# Designing a minibinder against a Streptomyces colicin D immunity domain protein

The target was a colicin D immunity protein domain-containing protein from Streptomyces, possibly represented here by just one domain.

Target sequence: MNPRESLLKLIDVFLSGQDRSMQIVSQIEAVTIDYFLDSDVYEILSESVSLYRPGEGLPYMDEEEMAESLEEARRALVDDTGGSE

The starting binder, 71 residues in three helices: MEKLEKIFATKLSKLEKMFKDNPEAFEKAYKYLLEVAKELLESGEEDPVKFASALNEAIALIKAEFEEENQ

Computed backbone of the complex, before any changes:
């Protein structure tokens, strides 16, 4: 599975609610740094993947804020293929 | 080293957006972020994930301090 498909799959696991643990977000962070560091995807996710600690309050991000970043990143990944409407 | 430079550049861009209407706050935040990055590099931190995480925590503290000053 290529890195783009891996990242999209991990994002969908979070957004669907199947797994919203810090563990899934840590995997997203690792893929993003390893393969997408020069991309808008990293700019979108860089803060949230590092600060995601649900239930801890400010300055950390909760599930809603993390999901918002992931939705934006997902859109950027789809648009990067040139197949999106 | 190349990954670390790109990570720092991304964080700097974040600060520029955050403080675009407040150049004095931007300069203070920039100097603090640069100091954090320099200390990480001097301590031998080479893991891009840990480097990014430390800078993001620094930015979160800057953001919280800025909100206090505006109250």
């Amino acid at each position: 599975m290529n890195p783009r498909e891996s990242l999209l799959k991990l994002i969908d696991v979070f957004l669907s609610g199947q797994d919203r643990s810090m563990q899934i977000v840590s995997q997203i962070e690792a893929v993003t740094i390893d393969y997408f560091l020069d991309s808008d995807v990293y700019e979108i996710l860089s803060e949230s993947v590092s600060l995601y600690r649900p239930g801890e309050g400010l300055p950390y991000m909760d599930e809603e804020e993390m999901a918002e970043s992931l939705e934006e990143a997902r859109r950027a990944l789809v648009d990067d293929t040139g197949g999106s409407e | 080293m190349e990954k670390l430079e790109k990570i720092f550049a991304t964080k700097l861009s974040k600060l520029e957006k955050m403080f675009k209407d407040n150049p004095e706050a931007f300069e203070k935040a920039y100097k603090y972020l640069l100091e954090v990055a320099k200390e990480l590099l001097e301590s031998g931190e080479e893991d891009p994930v840990k480097f990014a995480s430390a800078l993001n925590e620094a930015i979160a503290l800057i953001k919280a301090e800025f909100e206090e000053e505006n109250q």

The site lay mostly on target helices, which carried acidic residues (E29, D34, E43, E47), serines (S26, S46, S50) and hydrophobic or aromatic residues (I33, Y42, L51). Target loops added L37, R53, L58, P59 and Y60.

All structures and effects on binding below were computed predictions, not measurements. Each trial made substitutions in the best binder so far, called the reference. Residues belong to the binder unless marked as the target's.

## Trial 1: S13->K/L34->I/V49->S

My guess from the prediction is that S13->K/L34->I/V49->S left binding about unchanged. With one substitution in each helix, the variant could no more be placed reliably on the target than the starting design, so there were no contacts to compare. The start remained the reference.

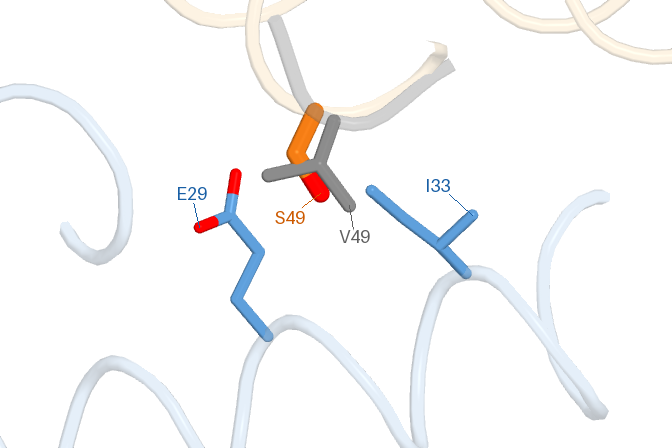
V49->S near target E29 and I33, with the old side chain in gray, the new one in orange and target residues in blue. In every panel, a dashed line is a polar contact in that particular model; the text follows the consensus of the predictions, so the two can differ.

## Trial 2: A64->L

For the A64->L variant, predicted binding probably improved, and it became the reference. The new leucine in helix 3 made no lasting contact with the target, so contacts did not explain the gain.

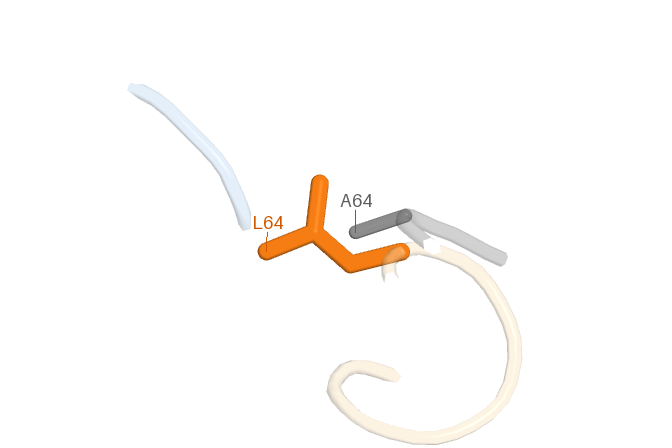
A64->L, with no target residue close enough to draw.

## Trial 3: A52->Q/S53->T/L61->F

The modelled interface for A52->Q/S53->T/L61->F was likely better than that of the reference, and all three helix 3 substitutions were kept.

A52 had only grazed the target. Q52 hydrogen-bonded to target E29, Y42 and the S46 backbone, and lay against target Y42 and S46. A glutamine amide both donates and accepts hydrogen bonds, which plausibly suited this polar cluster. F61 reached target P59, where leucine had made no steady contact, while T53 touched as lightly as serine had. K11 also gained a hydrogen bond to target S46. No single substitution could be credited.

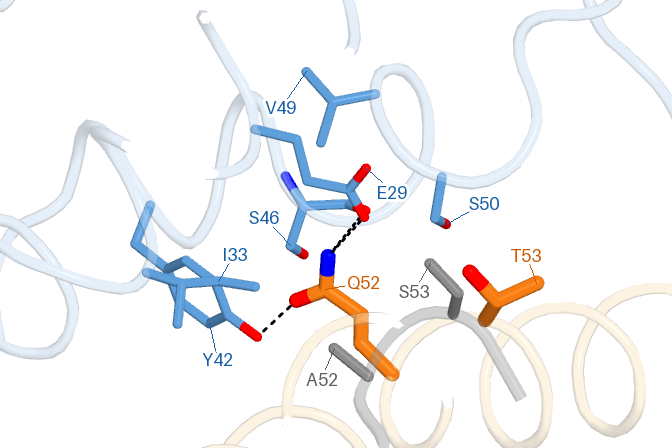
A52->Q/S53->T with target E29, Y42, S46 and S50.

## Trial 4: V49->L/Q52->Y/E57->W/F61->I

On the matter of V49->L/Q52->Y/E57->W/F61->I, predicted binding suffered greatly, and the reference stood. The binder no longer had a reliable placement. In the reference, V49 had rested on target E29, and E57 had formed a salt bridge with target R53 and a hydrogen bond to target Y60, alongside the contacts of Q52 and F61. Bulky rings replacing two polar anchors may have kept helix 3 from seating.

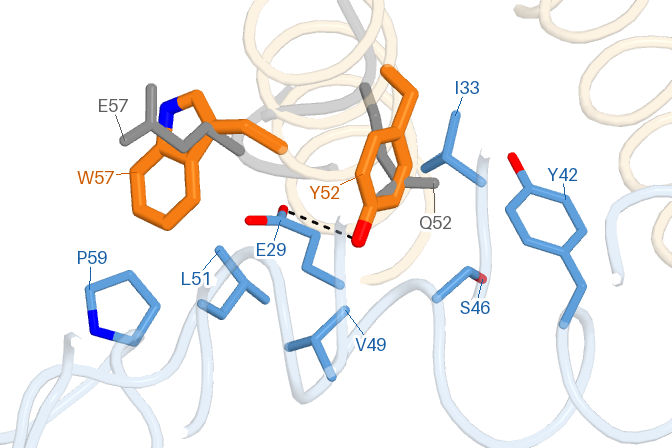
Q52->Y/E57->W with target E29, Y42, L51 and P59.

## Trial 5: E16->Y/Q52->A/F61->L

My reading of the prediction is that E16->Y/Q52->A/F61->L weakened binding, so it was dropped. Position 16 in helix 1 stayed out of contact. Returning to A52 and L61 removed the glutamine's hydrogen bonds and the packing on target P59, and E57 lost its bond to target Y60. New contacts from I7 to target L37 and from T53 to target E29 apparently did not compensate.

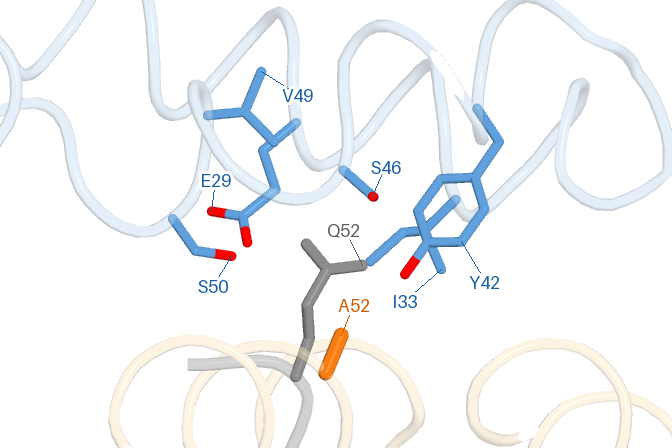
Q52->A with target E29, I33, Y42 and S46.

## Trial 6: K3->H/V49->N/N56->I/A60->W

For the K3->H/V49->N/N56->I/A60->W variant, modelled binding probably deteriorated, and nothing was kept. H3 in helix 1 lost lysine's salt bridge with target D34. N49 added a hydrogen bond to the target S26 backbone, I56 traded hydrogen bonds for broader packing, and W60 touched target P59 as alanine had. Meanwhile Q52 lost contact with target S46, and F61 with target P59, suggesting that the bulkier side chains displaced their neighbours.

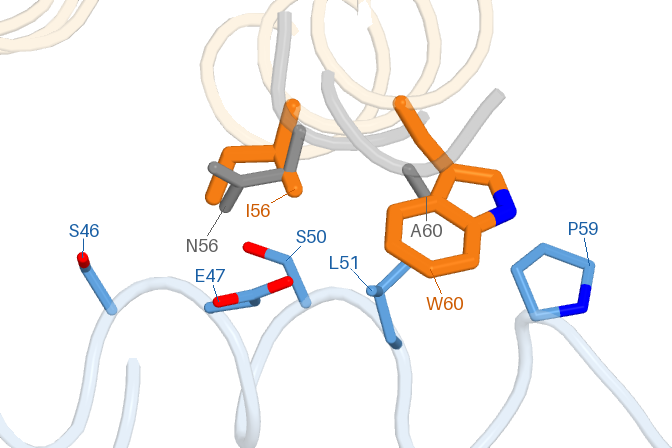
N56->I/A60->W with target S46, E47, S50, L51 and P59.

## Trial 7: K11->F/E42->K/V49->Q/N56->A

The computed interface for K11->F/E42->K/V49->Q/N56->A was likely better than the reference's, and all four were carried forward.

V49 had only leaned on target E29. The longer, polar Q49 hydrogen-bonded to target S26 and E29 and extended its packing to target A30 and I33. A56 gave up asparagine's hydrogen bonds but still touched target L51. In helix 1, F11 packed against target S46 instead of bonding to it, and K14 gained contacts with target E43 and E47. K42 in helix 2 made none. Q49 plausibly contributed, though it was not tested alone.

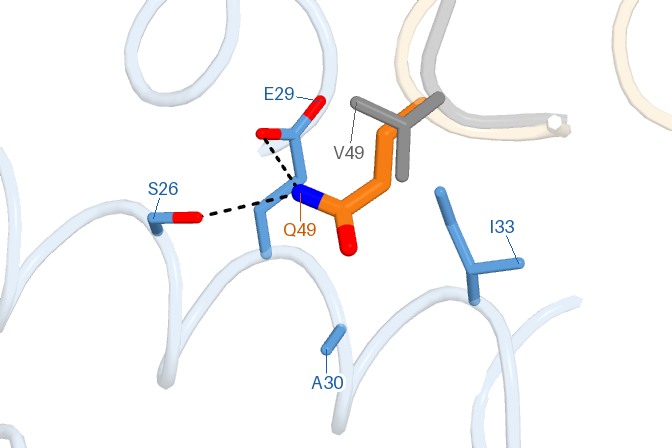
V49->Q with target S26, E29, A30 and I33.

## Trial 8: M18->T/N22->M/K38->T/I59->V

As for M18->T/N22->M/K38->T/I59->V, predicted binding improved, giving a new reference. Positions 18 (helix 1), 22 (a loop) and 38 (helix 2) had no stable target contact before or after, and V59 in helix 3 merely brushed target E47. The contacts left this gain unexplained.

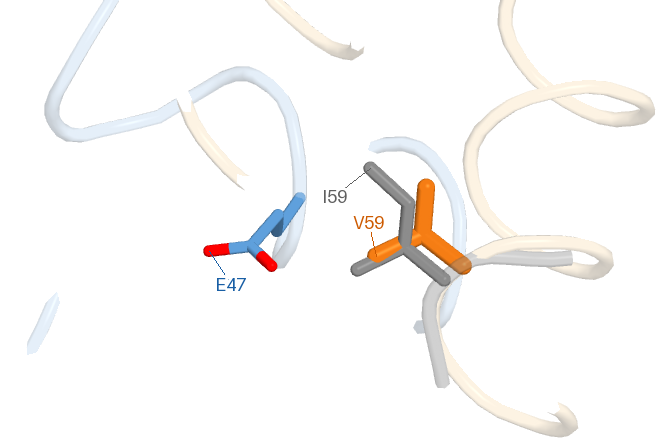
I59->V with target E47.

## Trial 9: Q49->S/Q52->S/A56->N/F61->I

My guess from the modelling is that Q49->S/Q52->S/A56->N/F61->I weakened binding sharply, and the reference stayed. The serines kept some hydrogen bonds but lost the glutamines' packing and their bonds to the target backbone, presumably for lack of reach. I61 did not touch target P59 steadily, and F11 and K14 lost packing too. N56 regained its earlier hydrogen bonds without rescuing the variant.

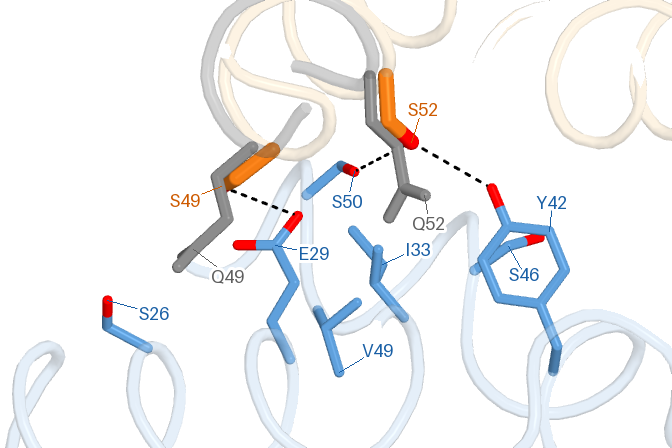
Q52->S/Q49->S with target S26, E29, Y42 and S50.

## Trial 10: K6->Y/P48->V/Q52->K/F61->V

For the K6->Y/P48->V/Q52->K/F61->V variant, predicted binding probably deteriorated severely, and it was discarded.

Much looked favorable. Y6 in helix 1 added contacts with target Y42 and the L37 backbone, V48 touched target I33 as proline had, and K52 kept most of glutamine's contacts while forming a salt bridge with target E29. However, V61 lost target P59, and K14 lost a salt bridge with target E47. Those losses, or the cost of partly burying a charge at 52, may have outweighed the gains.

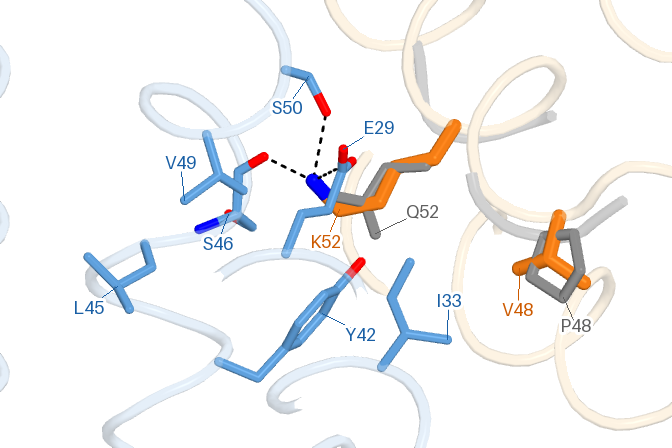
Q52->K/P48->V with target E29, I33, Y42 and S46.

## Trial 11: D21->N/K28->R/I62->S/E67->K

The modelled interface for D21->N/K28->R/I62->S/E67->K was likely better than that of the reference, which it replaced. None of these positions, in the loop (21), helix 2 (28) or helix 3 (62, 67), held a target contact before or after. The more positive net charge might have suited the acidic site, but that is only an inference.

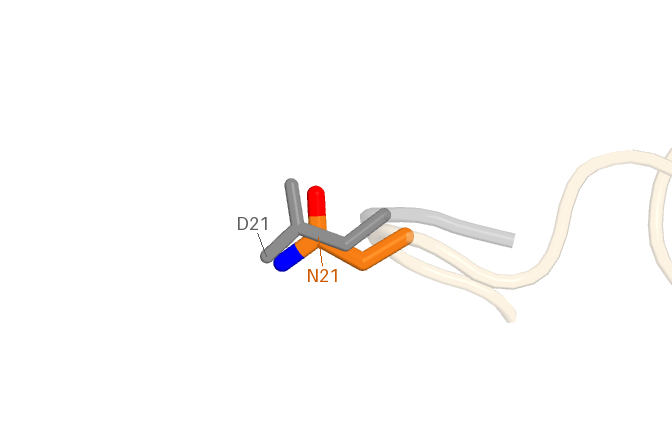
D21->N, with no target residue near enough to show.

## Trial 12: P48->L

On the matter of P48->L, predicted binding was essentially unaffected, so proline stayed. Both side chains lay against target I33 from helix 3, suggesting that proline already supplied the useful nonpolar contact.

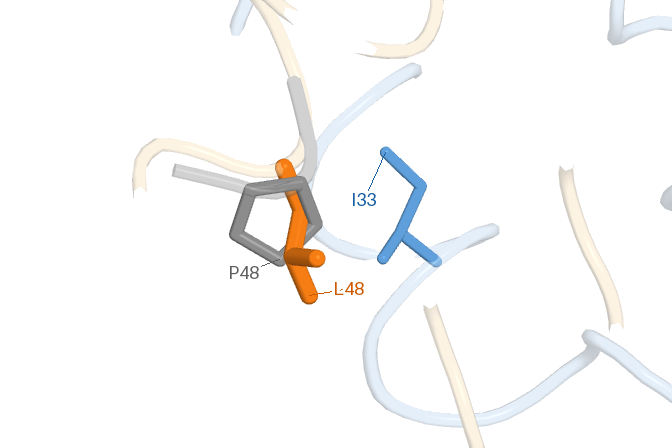
P48->L with target I33.

## Trial 13: L12->E/V36->T/P48->L

My reading of the computation is that L12->E/V36->T/P48->L left binding about the same, and the reference was retained. L48 again met target I33. Positions 12 (helix 1) and 36 (helix 2) engaged no target residue in either form, which may be why more polar side chains were tolerated.

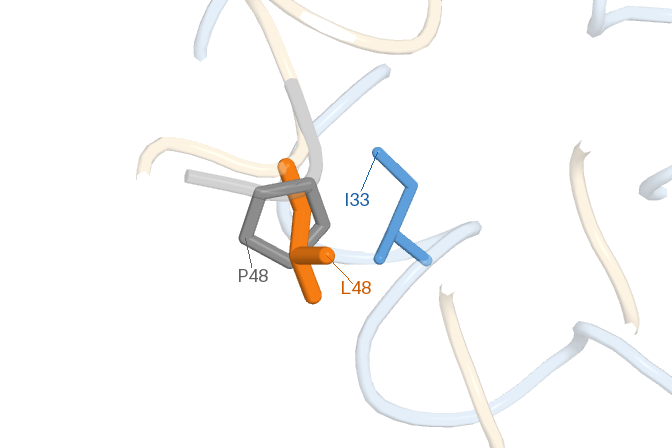
P48->L beside target I33.

## Trial 14: K3->F/Q49->H/Q52->V/E57->V

For the K3->F/Q49->H/Q52->V/E57->V variant, computed binding probably fell steeply, and it was not adopted. F3 and V57 lost the salt bridges with target D34 and R53. H49 still bonded to target E29 but not S26, and V52 kept its packing on target I33 and Y42 but none of the hydrogen bonds. K14 and A56 also lost contacts. Nonpolar surface appeared a poor replacement for matched polar groups.

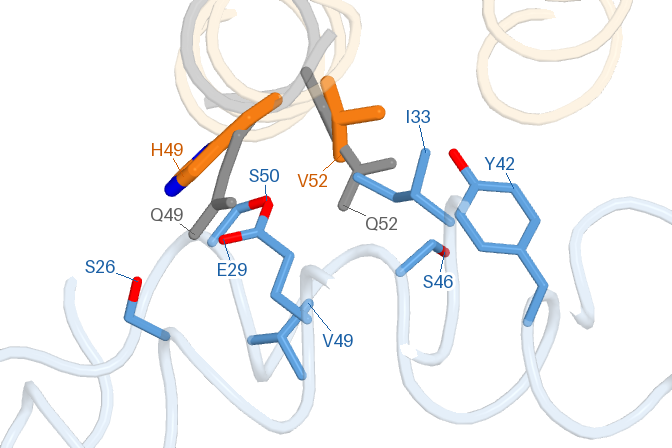
Q52->V/Q49->H with target S26, E29, I33 and Y42.

## Trial 15: A56->L/E57->F/F61->L

The predicted interface for A56->L/E57->F/F61->L was likely far worse than that of the reference, which stood. L56 added packing on target E47, but F57 exchanged glutamate's bonds to target R53 and Y60 for contact with target L51. L61 lost the ring's contacts with target P59 and Y60. Helix 3 thus seemed to lose much of its hold on the target loop.

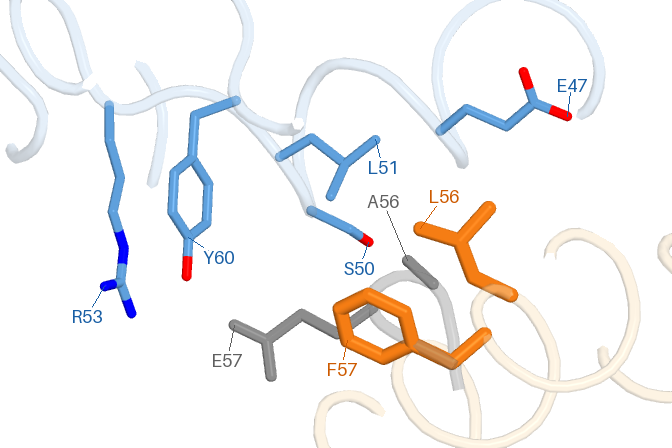
A56->L/E57->F with target E47, L51, R53 and Y60.

## Trial 16: A54->K

As for A54->K, modelled binding was about unaffected, and alanine was retained. Although in helix 3, neither side chain engaged the target. Added positive charge was evidently not a gain at every position.

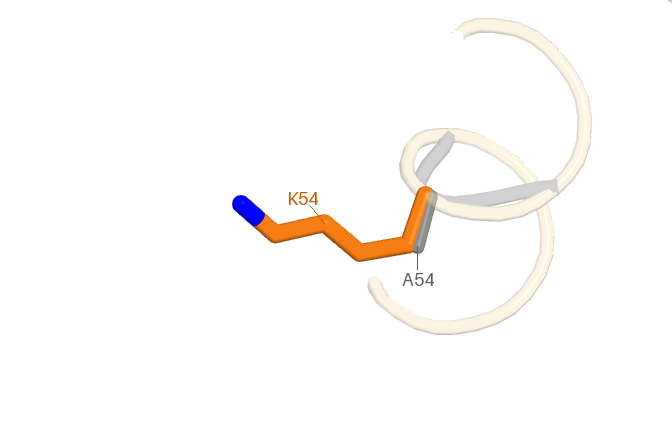
A54->K, with no target residue within drawing range.

## Trial 17: E65->L

My guess from the prediction is that E65->L weakened binding, so glutamate stayed. Neither residue at this helix 3 position had a persistent target contact, leaving the loss unexplained at the interface.

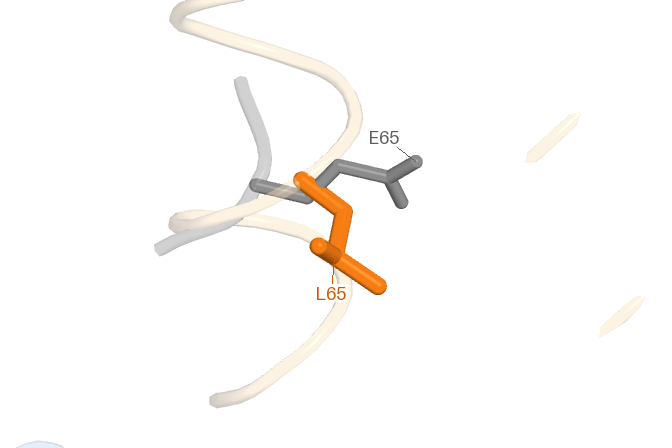
E65->L, with no target residue close enough to appear.

## The final design

The best design came from trial 11 and carried the substitutions of trials 2, 3, 7, 8 and 11. It was predicted to be far better than the start, with a confidently modelled interface.

Final sequence: MEKLEKIFATFLSKLEKTFKNMPEAFERAYKYLLEVATELLKSGEEDPQKFQTALAEAVAFSKLEFKEENQ

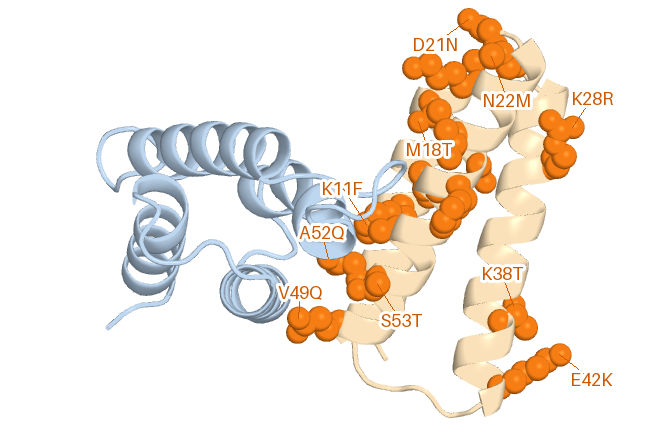
The final complex, with the target in pale blue, the binder in pale orange and side chains that differ from the start as orange spheres.

## What this target wants from a binder

The predictions favored an interface centred on helix 3, with long, neutral hydrogen-bonding side chains at 49 and 52. Q49 bonded to target S26 and E29, and Q52 to target E29, Y42, S46 and S50. Further along, they favored small alanines at 56 and 60 against target L51, acidic E57 facing target R53 and Y60, and aromatic F61 on target P59 and Y60. In the final model, L64 reached target L58, while proline or leucine at 48 served about equally against target I33.

Helix 1 supplied a second contact strip. K6, T10 and F11 packed on target L37, Y42 and S46, respectively. Lysines at 3, 14 and 17, with K63 in helix 3, complemented target D34, E43 and E47.

The predictions disfavored replacing Q52, removing the charge at 3 or 57, enlarging 56 or 60, and exchanging F61 for an aliphatic residue. These lessons came from combined substitutions, so each position's share remained uncertain. Positions without target contacts also deserved care, since A64->L alone improved predicted binding and E65->L alone weakened it.